Interviewer: The target is the protein component of bacterial ribonuclease P: MSSQELPATERIRRRPEFQRVYDTGARAHGKFMTVFTVANGGRSARLGVAATRKIGSAVERNRAKRLAREIFRRHKVAVGLDIVVVPRREMLHAPFANLEADYQSTLQRCGRGSSSARPARSHRPRPAKSV

The starting minibinder is: MTLREGLIAARAQVPENMARSYLVEDPEDRSDYQEILRHLDEAVSRYVGGIGDEEAVLAHIREILRAAEDVLIDEPALAEERREAGELRAAV

The predicted pose of the binder on its target:
């Protein structure tokens, strides 16, 4: 699988940016990942990946991040949307095509939820960069 | 240089790379990179010692090196380390 990098301008990197998406975004659960989205007011989509220690070792967490970045790169969204993917451990063992389908289906469901599902109280964020 | 020699040399660099890991500013990335370096040390040791299935150990080393590349993506002070990890991974 090609490992082209996402440009920094397409990555969500800082904790407050993740927190904004968690606090104000729509959420959907897939088989291999949870997806949060929020409009960013810009022209292009950005990806953040929150790979928690529940996935496993640093090697496994970074592999999950790499998979999510590849999926995003192959399935670019044409509008200004901040997307946070929270991988589950099962993502590491699934065929890539299944991950692609799950991402697209989950992202679609996220967009079909009312325009901004703001989980003001009931969620507990797990940012990739928890500091 | 053979693949074996390259992996041995990379393992020999782990103590220096560990010392330089403190140039990684984000604490979670720094912790991840340090963990990745420990995995590399152990995995190369297994390869050199002939422990376990060789193809599986080499596949694991490839993944460790990819993780090193990924964790250093935004670390210009460690750009050479990132490049070296990628070159070694391509050889594995």
């Amino acid at each position: 699988m090609s490992s082209q990098e996402l440009p920094a301008t397409e990555r969500i990197r800082r904790r407050p940016e993740f927190q904004r998406v968690y606090d104000t975004g729509a959420r959907a659960h897939g088989k291999f990942m949870t997806v949060f989205t929020v409009a960013n007011g810009g022209r292009s989509a950005r990806l953040g990946v929150a790979a928690t220690r529940k996935i496993g070792s640093a090697v496994e967490r970074n592999r999950a991040k790499r998979l999510a970045r590849e999926i995003f790169r192959r399935h670019k969204v044409a509008v200004g949307l901040d997307i946070v993917v929270v991988p589950r451990r099962e993502m590491l063992h699934a065929p890539f095509a299944n991950l692609e389908a799950d991402y697209q289906s989950t992202l679609q469901r996220c967009g079909r939820g009312s325009s901004s599902a703001r989980p003001a109280r009931s969620h507990r964020p797990r940012p990739a960069k928890s500091v | 240089m053979t693949l074996r020699e390259g992996l041995i040399a990379a393992r020999a660099q782990v103590p220096e790379n560990m010392a330089r890991s403190y140039l990684v500013e984000d604490p979670e990335d720094r912790s991840d990179y340090q963990e990745i370096l420990r995995h590399l040390d152990e995995a190369v040791s297994r390869y050199v010692g002939g422990i376990g299935d060789e193809e599986a150990v080499l596949a694991h080393i490839r993944e460790i090196l990819r993780a090193a590349e990924d964790v250093l993506i935004d670390e210009p002070a460690l750009a050479e380390e990132r490049r070296e990890a990628g070159e070694l991974r391509a050889a594995v």

Designer: All structures and binding outcomes here are a model's predictions, computed rather than measured.

Interviewer: What happens with the binder mutations R66->Q/E84->R?

Designer: This candidate is predicted to bind better and becomes the template. On helix 3, binder R66 sits against the target's own R66, and glutamine keeps that contact without the like charge. Position 84, on helix 4, makes no lasting contact either way, while binder E28 gains a salt bridge to target R15. Less repulsion may help, but neither mutation can take the credit alone.

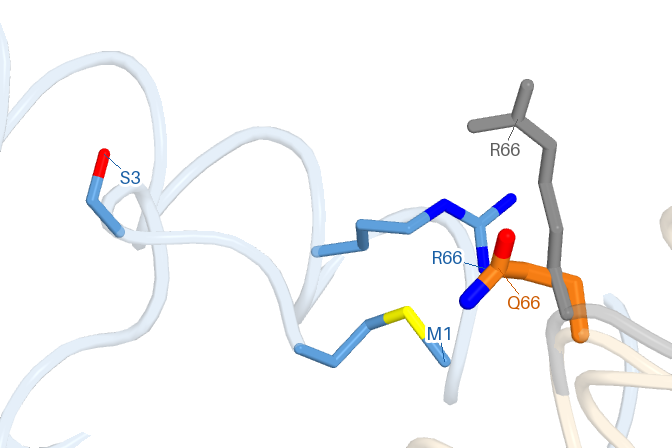
R66->Q near target M1, S3 and R66, with the old side chain gray, the new one orange and target residues blue. The close-ups each come from a single predicted structure, whose polar contacts are dashed; the text counts only contacts that most of the models share.

Interviewer: And E35->L/I73->E?

Designer: Predicted binding is far worse, so the template stays. Binder E35, on helix 2, hydrogen-bonds to the backbone of target A58 and pairs with target R61, which leucine cannot do. Binder I73, ending helix 3, rests against target R11. The model cannot place this candidate reliably, so its new contacts are unknown.

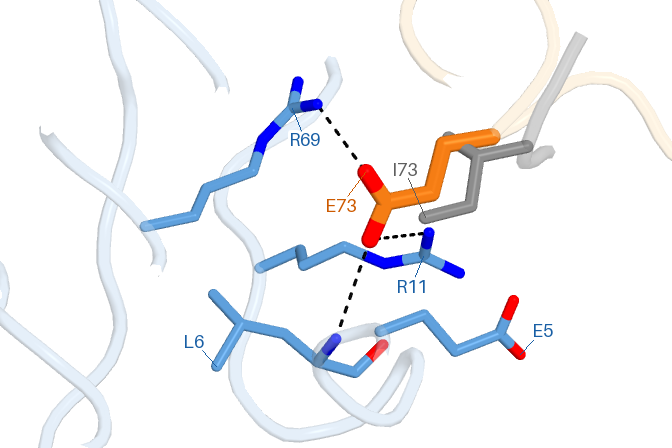
I73->E with target E5, L6, R11 and R69.

Interviewer: What about R82->E?

Designer: The model finds it less likely to bind. Binder R82 reaches from helix 4 to form a salt bridge with target E5, whereas glutamate finds no steady partner. This acidic spot probably favors a positive side chain, and R82 stays.

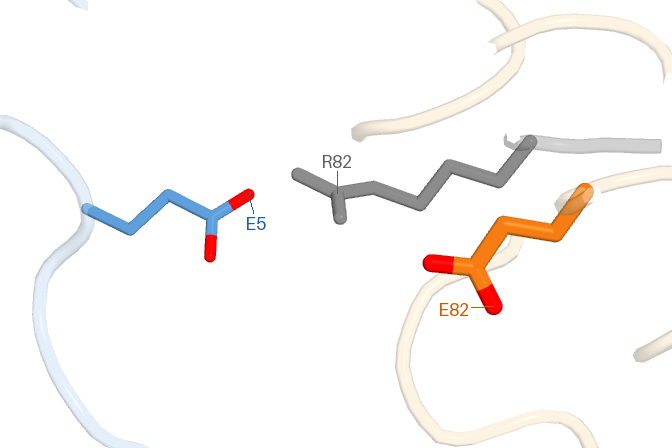
R82->E with target E5.

Interviewer: How does Q66->K fare?

Designer: It is predicted to bind worse and is dropped. Lysine still touches target R66 but brings a like charge close, and binder E28 loses its contacts with target R15 and K129. The particular placement of lysine's charge may be unfavorable.

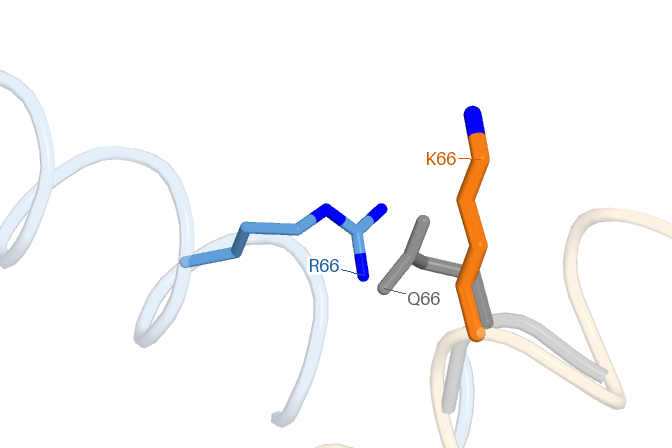
Q66->K beside target R66.

Interviewer: And I73->L/G86->A?

Designer: The prediction is about the same, so neither is kept. Leucine maintains the contact with target R11 and also reaches target E5. Binder position 86, on helix 4, has no regular partner before or after.

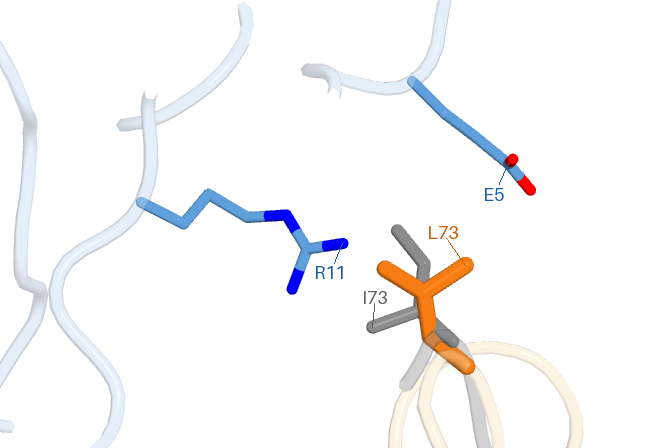
I73->L with target E5 and R11.

Interviewer: What comes of D29->Q/A67->I?

Designer: Binding is less likely, by the model, and the template stands. On helix 2, binder D29 trades its salt bridge with target K129 for simple packing. On helix 3, isoleucine lies against target V59 and N62, as alanine does. Lost charge or added bulk could be responsible, despite a new hydrogen bond from binder D70 to target N62.

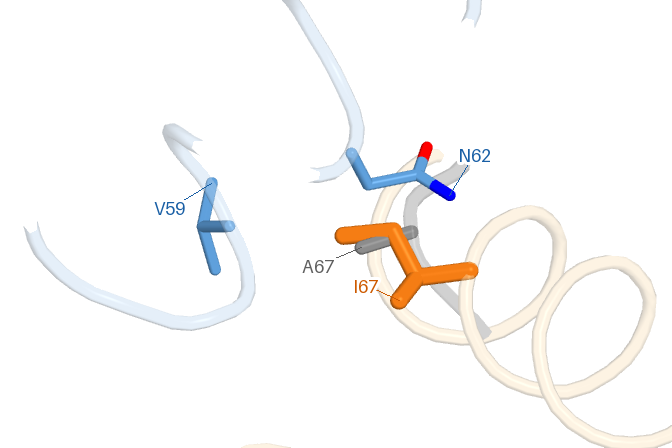
A67->I with target V59 and N62.

Interviewer: What about E63->W/A67->I?

Designer: That pair is predicted to bind far worse and is discarded. Binder E63, on helix 3, loses its salt bridge to target R66, and tryptophan finds no stable contact. Isoleucine touches target N62 but not V59. The binder shifts, with its E28 replacing its E35 as a partner for target R61. Charge loss and crowding may both contribute.

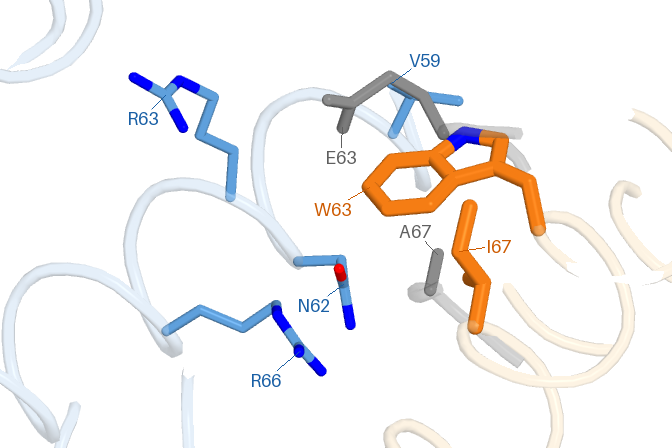
E63->W/A67->I with target V59, N62, R63 and R66.

Interviewer: And I73->L alone?

Designer: Predicted binding is essentially unchanged, so isoleucine stays. Leucine again touches target E5 as well as R11, while binder E28 loses its bridge to target R15. Moving the side chain's branch point brings no evident net gain.

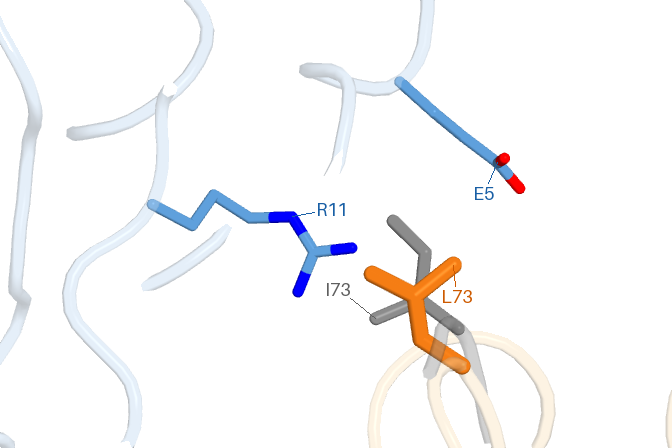
I73->L beside target E5 and R11.

Interviewer: What does I73->M do?

Designer: It is more likely to bind, by the model, and becomes the template. Methionine rests on target R11 just as isoleucine does, and binder D70 loses some packing against target R66, so the contacts don't explain the gain. Perhaps a flexible, unbranched chain fits better along the arginine's hydrocarbon stem.

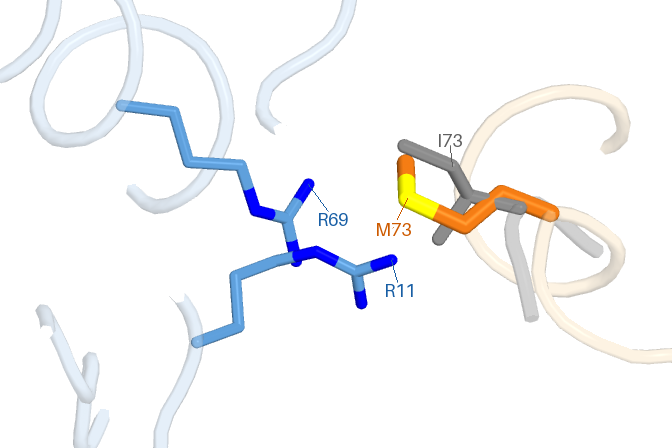
I73->M with target R11 and R69.

Interviewer: And T2->S?

Designer: The prediction hardly moves, and the mutation is left out. Neither side chain engages the target steadily from the binder's opening loop.

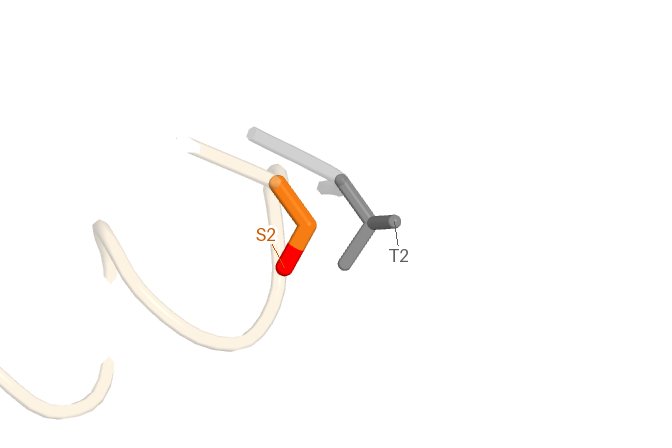
T2->S, with no target residue close enough to draw.

Interviewer: How about N17->A?

Designer: It is about as likely to bind, by the model, so the template is unchanged. This helix 1 position lies off the interface with either residue.

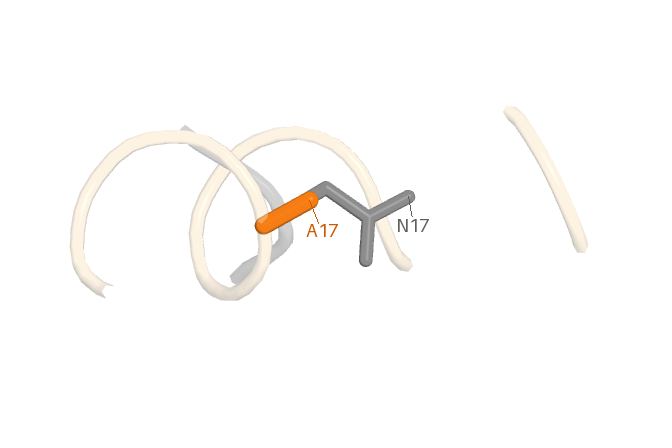
N17->A, with no target residue nearby.

Interviewer: What happens with G6->L/Q66->R?

Designer: Predicted binding stays level, and neither is adopted. Binder position 6, on helix 1, makes no lasting contact either way, while arginine restores the like charge beside target R66. Unless leucine offsets a penalty, arginine is tolerated here, which casts doubt on charge relief as the reason for the first candidate's gain.

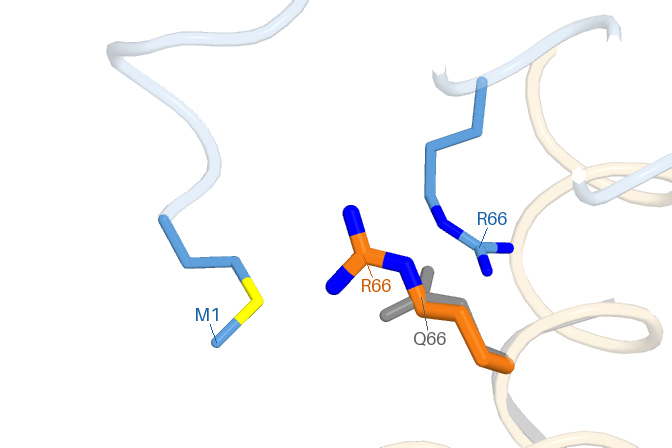
Q66->R with target M1 and R66.

Interviewer: And D26->V/I36->K?

Designer: This candidate is far less likely to bind, by the model, and is set aside. In the template, loop residue D26 only grazes target S130, while I36 on helix 2 sits against target A58. No dependable arrangement emerges for the candidate. A charge in that nonpolar contact, facing a basic protein, is a plausible cause, though the mutations aren't separated.

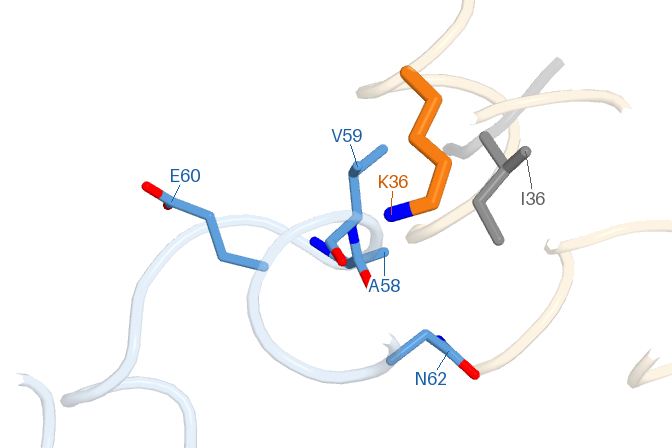
I36->K laid onto the template's pose, with target A58, V59, E60 and N62.

Interviewer: What about D74->A?

Designer: It is predicted to bind far worse, so aspartate stays. From the loop after helix 3, binder D74 forms salt bridges with target R11 and R13, whereas alanine merely brushes R13. That suggests the carboxylate anchors this end of the interface.

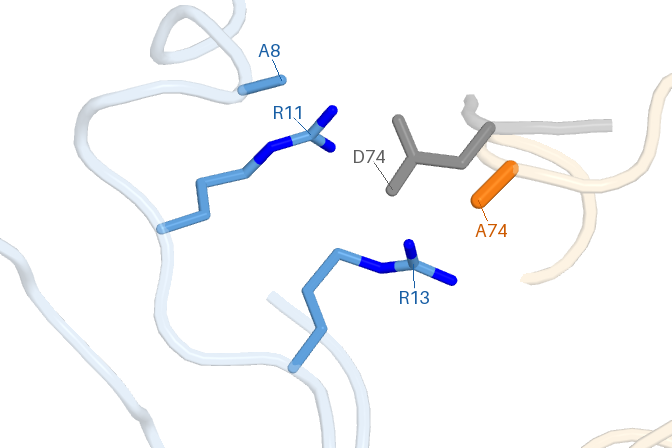
D74->A with target A8, R11 and R13.

Interviewer: How does D70->I fare?

Designer: Predicted binding falls sharply, and the template holds. On helix 3, isoleucine touches target N62 and R66 but cannot keep aspartate's salt bridge to R66. Binder E63 loses its bridge to that arginine too. Nonpolar packing seems a poor substitute for charge pairing here.

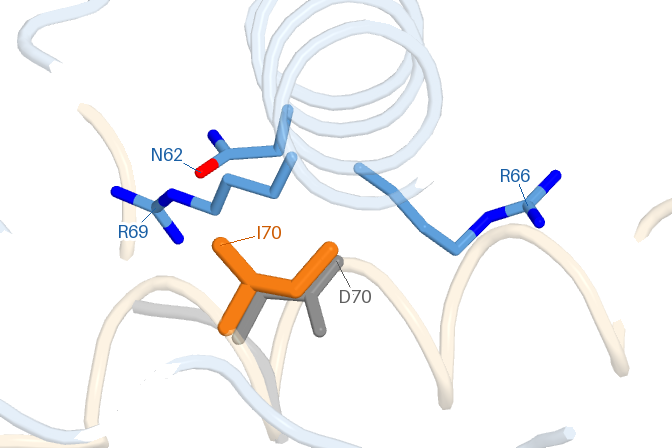
D70->I with target N62, R66 and R69.

Interviewer: And A67->G?

Designer: The model makes binding far less likely, so alanine remains. Its methyl group nestles against target V59 and N62, while glycine scarcely reaches N62. Glycine probably leaves a gap and may loosen the helix. A new salt bridge from binder E35 to target R53 does not compensate.

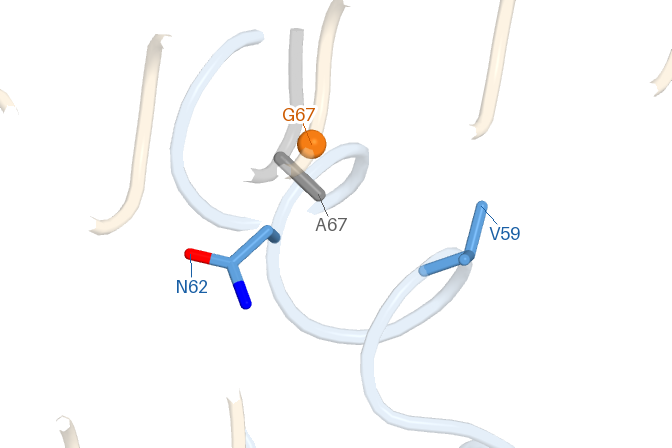
A67->G with target V59 and N62.

Interviewer: What comes of I36->W/I64->M?

Designer: They are predicted to bind far worse and are not kept. Binder I36 and I64, on helices 2 and 3, meet target A58 and V59 respectively. The replacements may disrupt that close fit, but the modelled complex is too uncertain to show how.

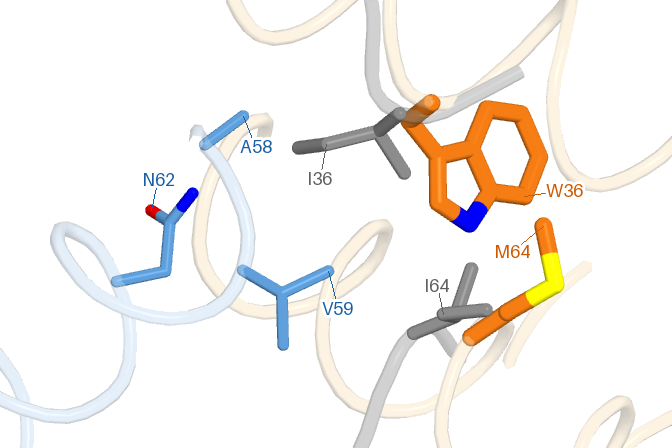
I36->W/I64->M with target A58, V59 and N62.

Interviewer: And I64->Y?

Designer: Predicted binding is far worse, and isoleucine stays. Tyrosine still touches target V59, but binder H39 loses that contact, and binder E35 and E63 lose their bridges to target R61 and R66. New polar contacts form elsewhere, suggesting that the large ring pushes the interface into a less favorable arrangement.

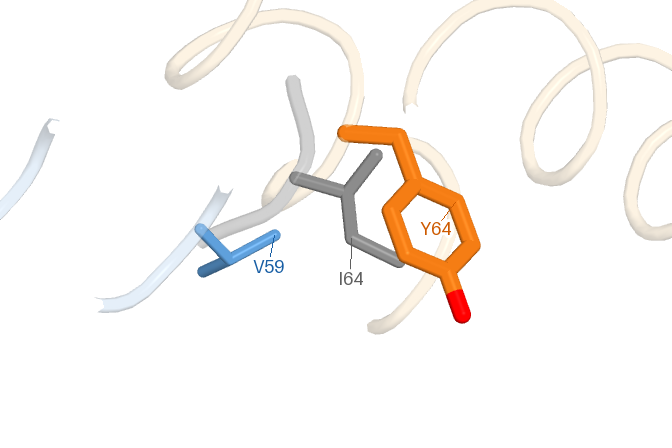
I64->Y with target V59.

Interviewer: Which design comes out best overall?

Designer: The one carrying R66->Q/I73->M/E84->R, which is predicted to bind far better than the start, with a confidently modelled interface: MTLREGLIAARAQVPENMARSYLVEDPEDRSDYQEILRHLDEAVSRYVGGIGDEEAVLAHIREILQAAEDVLMDEPALAEERRRAGELRAAV

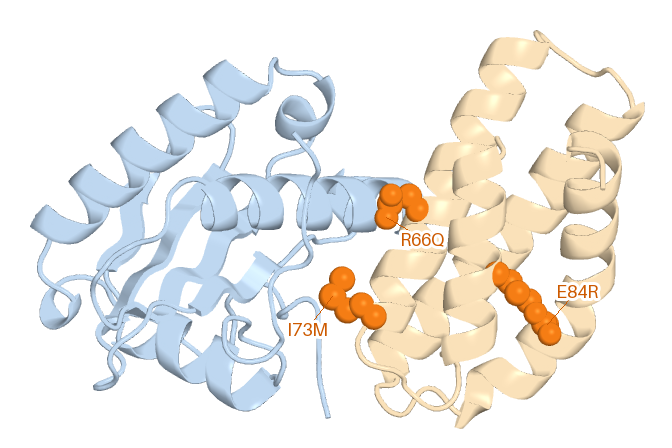
The final complex, with the target pale blue, the binder pale orange and the side chains of R66->Q/I73->M/E84->R as orange spheres.

Interviewer: So what does this target want from a binder?

Designer: The predictions favor acidic side chains around a snug nonpolar center. The clearest cases are binder D74 facing target R11 and R13, and binder D70 facing target R66. Binder E63 also pairs with target R66, and binder D32 and E35 with target R61, though their individual worth isn't isolated. Target E5 calls for the opposite charge, supplied by binder R82.

At the center, binder I36, H39, I64 and the small A67 fit around target A58, V59 and N62. Toward the edge, methionine at binder position 73 is favored over isoleucine or leucine, and glutamine at 66 over lysine. The predictions argue against removing the anchoring acids, reversing the charge at 82, shrinking A67 to glycine, or bringing bulk or positive charge into the center.